# Side-chain swaps in a nanobody against a hydrogenase subunit D domain protein

Target, an F420-non-reducing hydrogenase iron-sulfur subunit D domain-containing protein: MSFEPKLMGFLCNWCSYAGADLAGVSRYQYPPEIRIVKVMCSARVDPDIVLEMFIQGADGVFVGGCHIGDCHYIKGNYYAQQRMKVVKKLLAKCGLELERLRLEWVSASEGERFAKLMTEFTAQVSELGPSPVSGEQPDIKKLKLLFAAKNVVEDVRVRSLLGKYVEFYEKGNVFGRKMSEEELDGLLDSAMDDEFARVNILLAASNKPVSVKELATTLNLPAKRVLQHIVTLKDRDLMKVSRIEGATPFYQSAQSVRIGGE

Starting nanobody (VHH): QLQLQESGPGLVKPSETLSLTCTVSGGSISSFGYAWGWIRQPPGKGLEWIGHILNGDYPEYEPSLENRVTISVDTSKNQFSLKLSSVTAADTAVYYCARMKSIFEVDHRGQGTLVTVSS

This is the structural model for those sequences.
């Protein structure tokens, strides 16, 4: 049986969705495998929602927004751009091909371009094959890691840094003179790396107590960095000392939960 | 709007099985991308994770409870359940069913139900 990818498309109401309608009216063909969800603005496509689509077994996700500078909801496409970069990096960290997520800018008048982009994306994901976490036999380790990676996009520092890109693009010079976009990218990458490492530590320490040495080997991180993460996790009440064998402490996830939205 | 409601006996005798059901309304328990689980709050303590089940098929349990706990899903009734066997007084707590936004965060929970383990 040939592989038919499960594709989700999130299209901005003002630009990309109108382009999809134009493609249909103009007899431009695009693959019927793509399920389209209309959104009011690409900025409303939360990284959480994209991750949830992949956890649900999507093989690819397409996000369509207005051309940069043409967004009906001023600066929405700048925010979407940075948020999707974060999601792509998380997909790669979790062992999924980052090409499974595609962000494109398509205006209402570009029906032919929309059809071309959909055909190219469908072919790209078809060549990649099924997502490792899709189907009836998903890679359970990757699935659990992808679910845990949602914590990275919920992190306050990550969200704050993403917010600074809007100011950077909107105001032009305020943050650029004090901090280049490259420096902001570096801060964001560092925050994501730190939070992802902490997520992996929590997962590794969920079933049994682990030492810093074990974690350093498993995560391929210096023992000093692992210990710094464990201190941070203990300060958050997410990690505890389970036992001490000789001079070596063993750590375990504290199994604490937070209730969001309260 | 998604709502979760716990049901089950509020009093359980020691050594018996605590059994609770969560009824989900305003959403489908079959929606992928979420974990459905149970948390509890013993008297004078913080919230403790008991376990959850990811995509209806992939359970994880708190290690100290693992041999006594089962979380199961009934998609036909849009419900999931908790069974905790061989209970003791230490299992007295307010029990909440929950949807897990991520492994460390609950985005929806029920009102909670007090379960007392007493002879």
């Amino acid at each position: 049986m040939s592989f038919e990818p499960k594709l989700m498309g999130f299209l901005c109401n003002w630009c990309s969705y109108a382009g999809a309608d134009l493609a249909g009216v103009s007899r431009y063909q695009y693959p019927p495998e793509i399920r389209i969800v209309k959104v009011m603005c690409s900025a409303r496509v939360d990284p959480d929602i994209v991750l949830e689509m992949f956890i649900q077994g999507a093989d690819g996700v397409f996000v369509g927004g207005c051309h940069i500078g043409d967004c009906h909801y001023i600066k929405g496409n700048y925010y979407a751009q940075q948020r999707m970069k974060v999601v792509k990096k998380l997909l790669a960290k979790c062992g999924l091909e980052l090409e499974r997520l595609r962000l494109e800018w398509v205006s209402a008048s570009e029906g032919e371009r929309f059809a071309k982009l959909m055909t190219e994306f469908t072919a790209q994901v078809s060549e990649l094959g099924p997502s490792p976490v899709s189907g009836e036999q998903p890679d359970i380790k990757k699935l659990k890691l992808l679910f845990a990676a949602k914590n990275v996009v919920e992190d306050v520092r990550v969200r704050s840094l993403l917010g600074k890109y809007v100011e950077f693009y909107e105001k032009g010079n305020v943050f650029g003179r004090k901090m280049s976009e490259e420096e902001l990218d570096g801060l964001l990458d560092s925050a994501m790396d730190d939070e992802f490492a902490r997520v992996n530590i929590l997962l590794a320490a969920s079933n049994k107590p682990v030492s810093v040495k074990e974690l350093a080997t498993t995560l391929n991180l210096p023992a000093k960095r692992v210990l710094q993460h464990i201190v941070t996790l203990k300060d958050r009440d997410l990690m505890k000392v389970s036992r001490i064998e000789g001079a070596t402490p063993f750590y375990q996830s504290a199994q604490s939960v937070r209730i969001g939205g309260e | 709007q998604l709502q979760l409601q716990e049901s089950g006996p509020g009093l359980v005798k020691p050594s018996e099985t605590l059994s609770l059901t969560c009824t989900v309304s305003g959403g489908s328990i079959s929606s992928f991308g979420y974990a459905w689980g149970w948390i509890r709050q013993p008297p004078g303590k913080g919230l403790e994770w008991i376990g959850h089940i990811l995509n209806g098929d992939y359970p994880e349990y708190e290690p100290s409870l693992e041999n006594r706990v089962t979380i199961s899903v009934d998609t036909s009734k849009n419900q999931f359940s908790l069974k905790l066997s061989s209970v003791t007084a230490a299992d007295t707590a307010v029990y909440y069913c929950a949807r897990m936004k991520s492994i460390f965060e609950v985005d929806h929970r029920g009102q909670g139900t007090l379960v007392t383990v007493s002879s």

The nanobody's CDR loops start out against a helical surface that includes target E52, I55, K144, F147 and N151. Its framework and part of CDR3 lie along a target loop around Q255 to I259. Numbering is sequential along each chain and follows no antibody scheme.

All structures and binding effects here are computed, not measured. Each round modifies the incumbent, the best design so far, and is judged against it.

## 1. F104Y

F104Y is predicted to improve binding greatly. In CDR3, F104 makes only a backbone hydrogen bond with target R258. Tyrosine keeps it, adds hydrogen bonds to target S253 and Q255, and rests against both and V257. The new hydroxyl likely suits this polar patch, outweighing a lost bond between binder F32 and target Q56. Y104 carries forward.

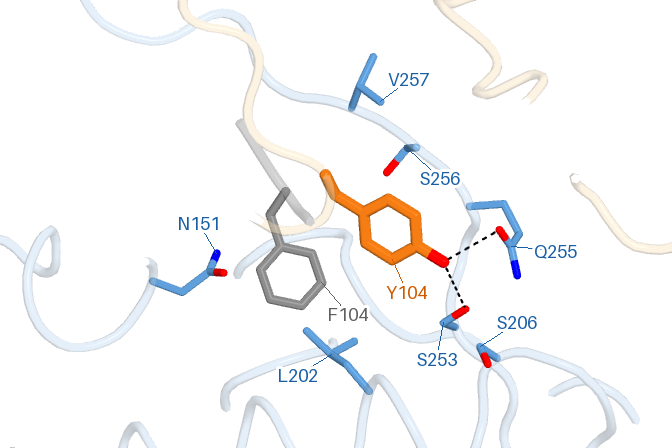
F104Y near target S253, Q255 and V257, with the old side chain gray, the new one orange and target residues blue. Throughout, dashed lines are the polar contacts of just the one model drawn; the discussion ignores those that don't recur across predictions.

## 2. N55R

Note on N55R: predicted affinity improves. In CDR2, N55 hydrogen-bonds to the backbone of target I55. Arginine retains that bond, reaches the backbone of target V133 and G135, and leans on Q56. Its length and multiple donors plausibly let it bridge helix and loop. R55 joins the incumbent.

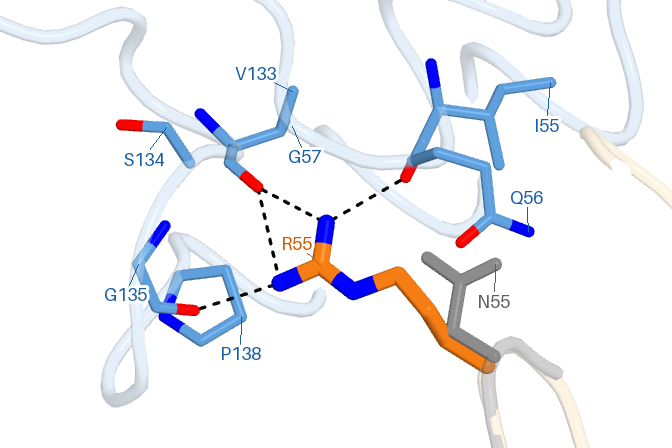
N55R with target I55, Q56, V133 and G135.

## 3. Y104W

With the incumbent as baseline, Y104W lowers modelled affinity. Tryptophan meets target L202 and still touches Q255, but gives up L238, S253 and the hydrogen bond to Q255. Binder W49 also loses its backbone pairing with target Q255, suggesting that the larger ring unsettles the loop. Y104 stays.

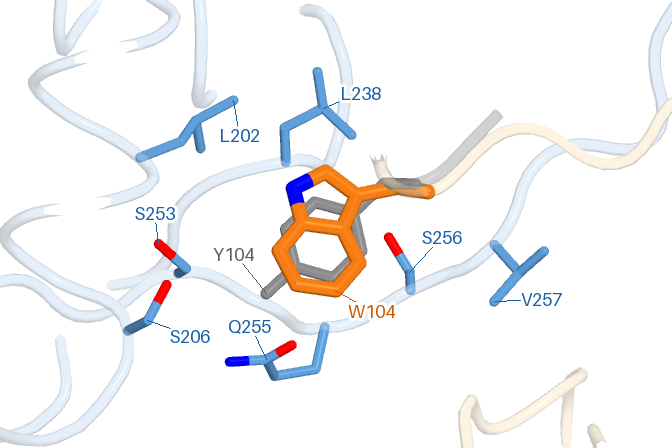
Y104W among target L202, L238, S253 and Q255.

## 4. Y58I

The computed outcome of Y58I is a loss of target engagement. Isoleucine preserves this CDR2 position's contacts with target I140 and L143, but drops P138 and the hydrogen bond to the E136 backbone. Tyrosine's reach and hydroxyl seem to add something that a shorter nonpolar group cannot. Y58 is retained.

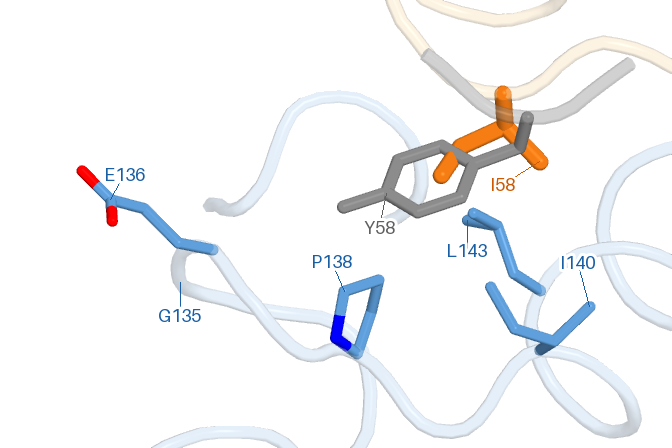
Y58I beside target E136, P138, I140 and L143.

## 5. G33R

Evaluated G33R: this binder is predicted to bind far more weakly than the incumbent. In CDR1, G33 only grazes the target. Arginine gains a salt bridge to target D48 and bonds through its backbone to E52 and K150, while binder Y34, I103 and Y104 lose packing against target E52, L203 and S253, respectively. Making room for it may cost more than the new bonds return. G33 remains.

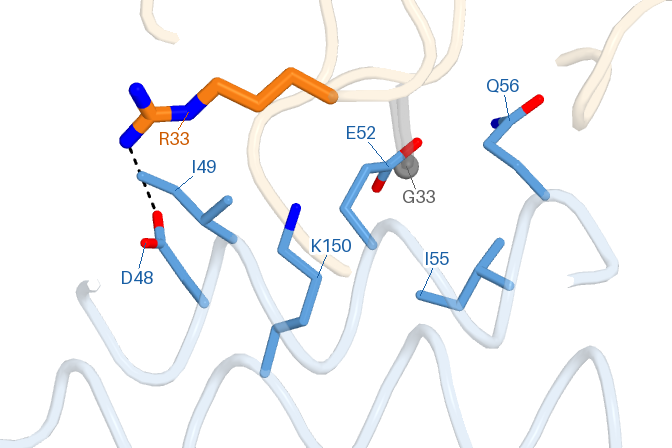
G33R with target D48, E52 and K150.

## 6. L54F, R55S, S102E and E105S

Bearing L54F, R55S, S102E and E105S, the binder is expected to bind much less strongly. In the incumbent, L54 touches target L143 and F147, R55 bonds to the target backbone, S102 bonds to target N151, and E105 pairs with target R258. The variant cannot be placed reliably, so its contacts are unknown, and no single swap can take the blame. None is kept.

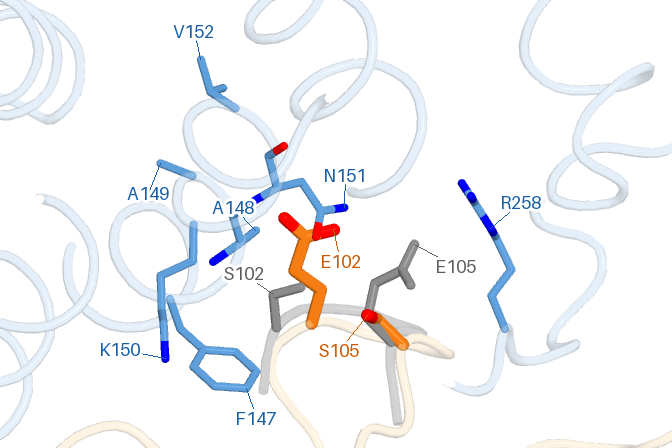
S102E and E105S laid onto the incumbent's pose, near target K150, N151 and R258.

## 7. S102D

S102D is predicted to impair binding severely. The CDR3 serine lies against target K150 and hydrogen-bonds to N151, whereas the aspartate variant has no dependable pose. One possibility is that a carboxylate is costly to bury near target E154, which would also fit the glutamate in round 6. The swap is dropped.

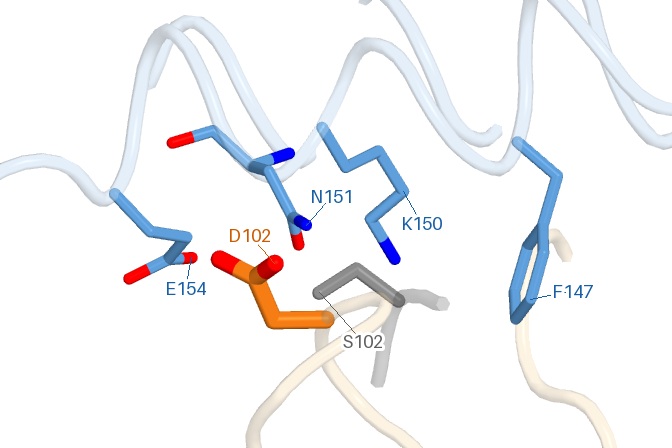
S102D laid onto the incumbent's pose, with target F147, K150, N151 and E154.

## 8. P59W

Note on P59W: computed affinity weakens. In CDR2, P59 just brushes target K144, and tryptophan finds no lasting partner. Binder L47 gains a backbone bond with target V257, so the contacts do not explain the decline. Proline may help shape the loop, and it stays.

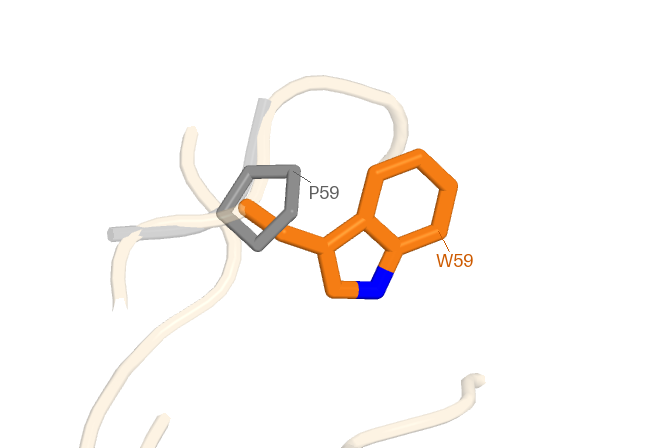
P59W, with no target residue near enough to draw.

## 9. R55S

Relative to the incumbent, R55S sharply lowers predicted affinity. Serine scarcely reaches target I55, and the bonds to the backbone of I55, V133 and G135 disappear along with the Q56 contact. This incumbent appears to depend on arginine's bridge, and it keeps R55.

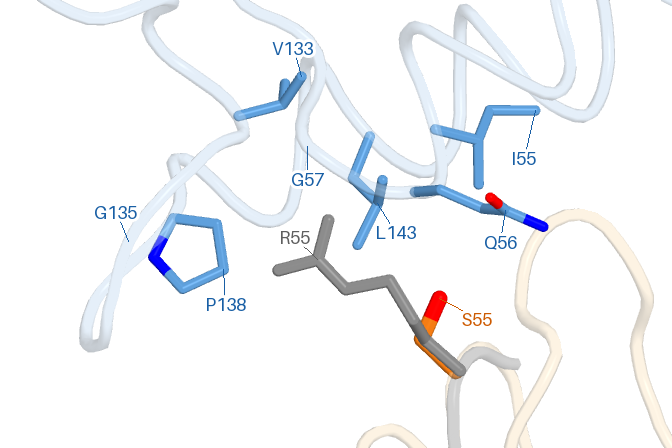
R55S near target I55, Q56, V133 and G135.

## 10. F32S, M100S, S102F and Y104F

The modelled outcome of F32S, M100S, S102F and Y104F together is improved engagement. The pose shifts. Where F32 touched target M53, the smaller S32 hydrogen-bonds to target E52, Q56 and K150 and nestles against I55 and F147. Binder position 100 goes from marginal contact to nothing steady.

F102 leaves target K150 and spreads across A148, N151, V152, E195 and V199, bonding to N151 through its backbone. F104 settles against target L202 and L203, and its backbone partner changes from R258 to S256. Binder G33 and Y34 gain bonds to target N151 and E154, respectively, while binder A35 loses target F147.

Burying more nonpolar surface while CDR1 gains hydrogen bonds could explain the improvement, though no swap is isolated. All four carry forward.

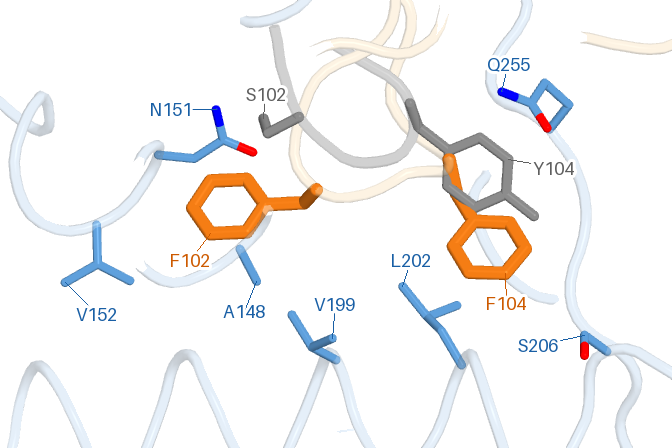
Y104F and S102F with target A148, N151, V152, V199 and L202.

## 11. R55K

Evaluated R55K: predicted binding is far weaker than the incumbent's. In the shifted pose, R55 bonds to the backbone of target I55 and V133 and lies along I55, L143 and F147. Lysine loses V133 and F147, and binder S32 loses its backbone bond to target E52 and its F147 contact. Positive charge alone seems insufficient. R55 stays.

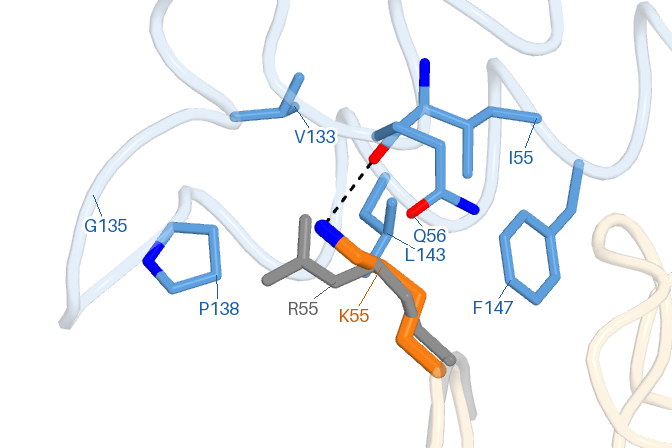
R55K among target I55, V133, L143 and F147.

## 12. E105Y

With E105Y, the binder is expected to hold the target much less strongly. This CDR3 position trades contact with target L238 for G260. Despite some gains elsewhere, binder S32, G33 and Y34 lose their respective links to target F147, N151 and E154. The bulky ring may nudge the binder enough to loosen CDR1. E105 is retained.

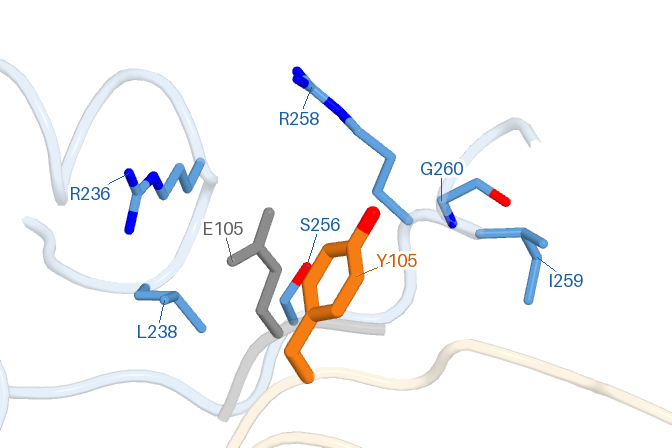
E105Y near target R236, L238 and G260.

## 13. Y58G

Y58G is predicted to impair binding greatly. Y58 now rests on target I140, and the glycine variant yields no trustworthy pose for comparison. Losing that contact and making CDR2 more flexible could both contribute. The incumbent stands.

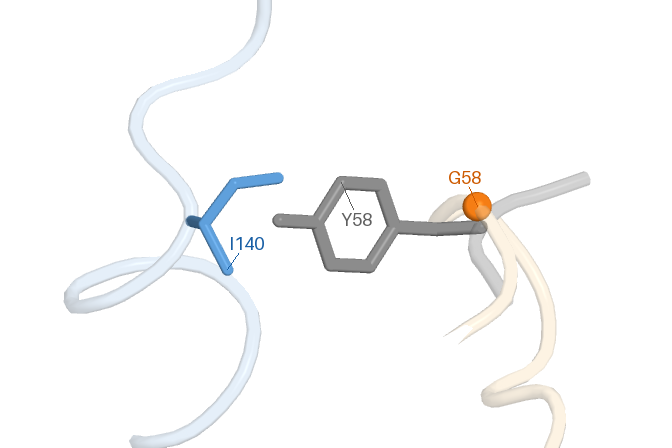
Y58G laid onto the incumbent's pose, beside target I140.

## 14. R55S

Note on R55S in the current incumbent: predicted affinity stays about the same. Serine gives up arginine's bonds to target I55 and V133 and only skims F147, while binder Y58 gains target L143. The contrast with round 9 suggests that the interface from round 10 depends less on the bridge. Lysine's penalty may therefore reflect a poor fit of its own, though the contacts do not settle this. R55 remains.

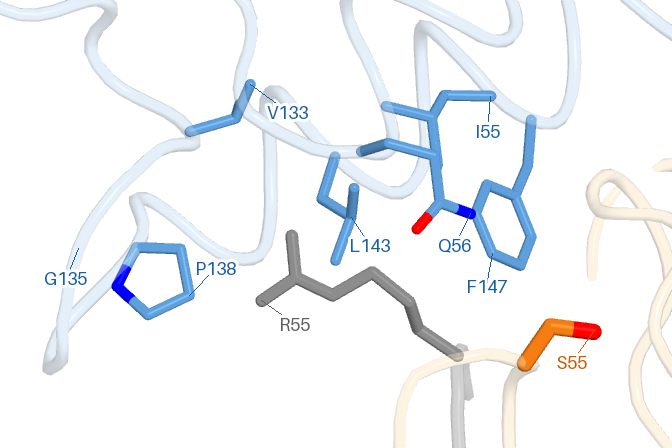
R55S with target I55, V133, L143 and F147.

## 15. I103S

Against the incumbent, I103S keeps computed affinity near baseline. Serine at this CDR3 position loses target F147, retains K144 and bonds through its backbone to Q255. New links from binder S31, R55 and E105 to target K150, G135 and R236, respectively, may compensate. The swap is not adopted.

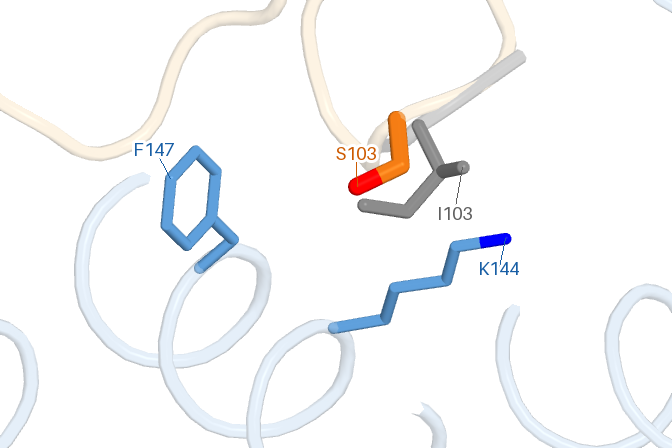
I103S beside target K144 and F147.

## What the target wants

The best design comes from round 10. It carries F32S, N55R, M100S and S102F, with position 104 back at phenylalanine. Its interface is confidently modelled, and its predicted binding is far better than the starting design's.

Final sequence: QLQLQESGPGLVKPSETLSLTCTVSGGSISSSGYAWGWIRQPPGKGLEWIGHILRGDYPEYEPSLENRVTISVDTSKNQFSLKLSSVTAADTAVYYCARSKFIFEVDHRGQGTLVTVSS

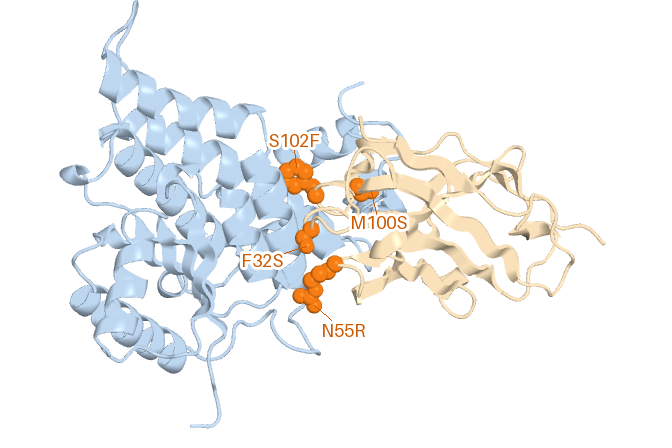
The final complex, target pale blue and binder pale orange, with side chains that differ from the start as orange spheres.

The predictions favor a combination of aromatic CDR3 residues and small CDR1 residues. Binder F102 and F104 cover the target's helical surface around A148, V152, V199, L202 and L203, while binder S32 and G33, alongside Y34, supply hydrogen bonds. In CDR2, Y58 against target I140 outperforms both replacements tried, and E60 holds a salt bridge with target K144.

Other preferences depend on context. In the earlier pose, tyrosine is the best residue tried at binder position 104, and arginine matters greatly at 55. In the final pose, serine is tolerated at either 55 or 103.

In the backgrounds tested, the predictions disfavor lysine at binder position 55, aspartate at 102, tryptophan at 104, and bulky replacements for G33, P59 or E105. A larger side chain can gain local contacts and still lower predicted affinity, so each swap needs judging across the whole interface.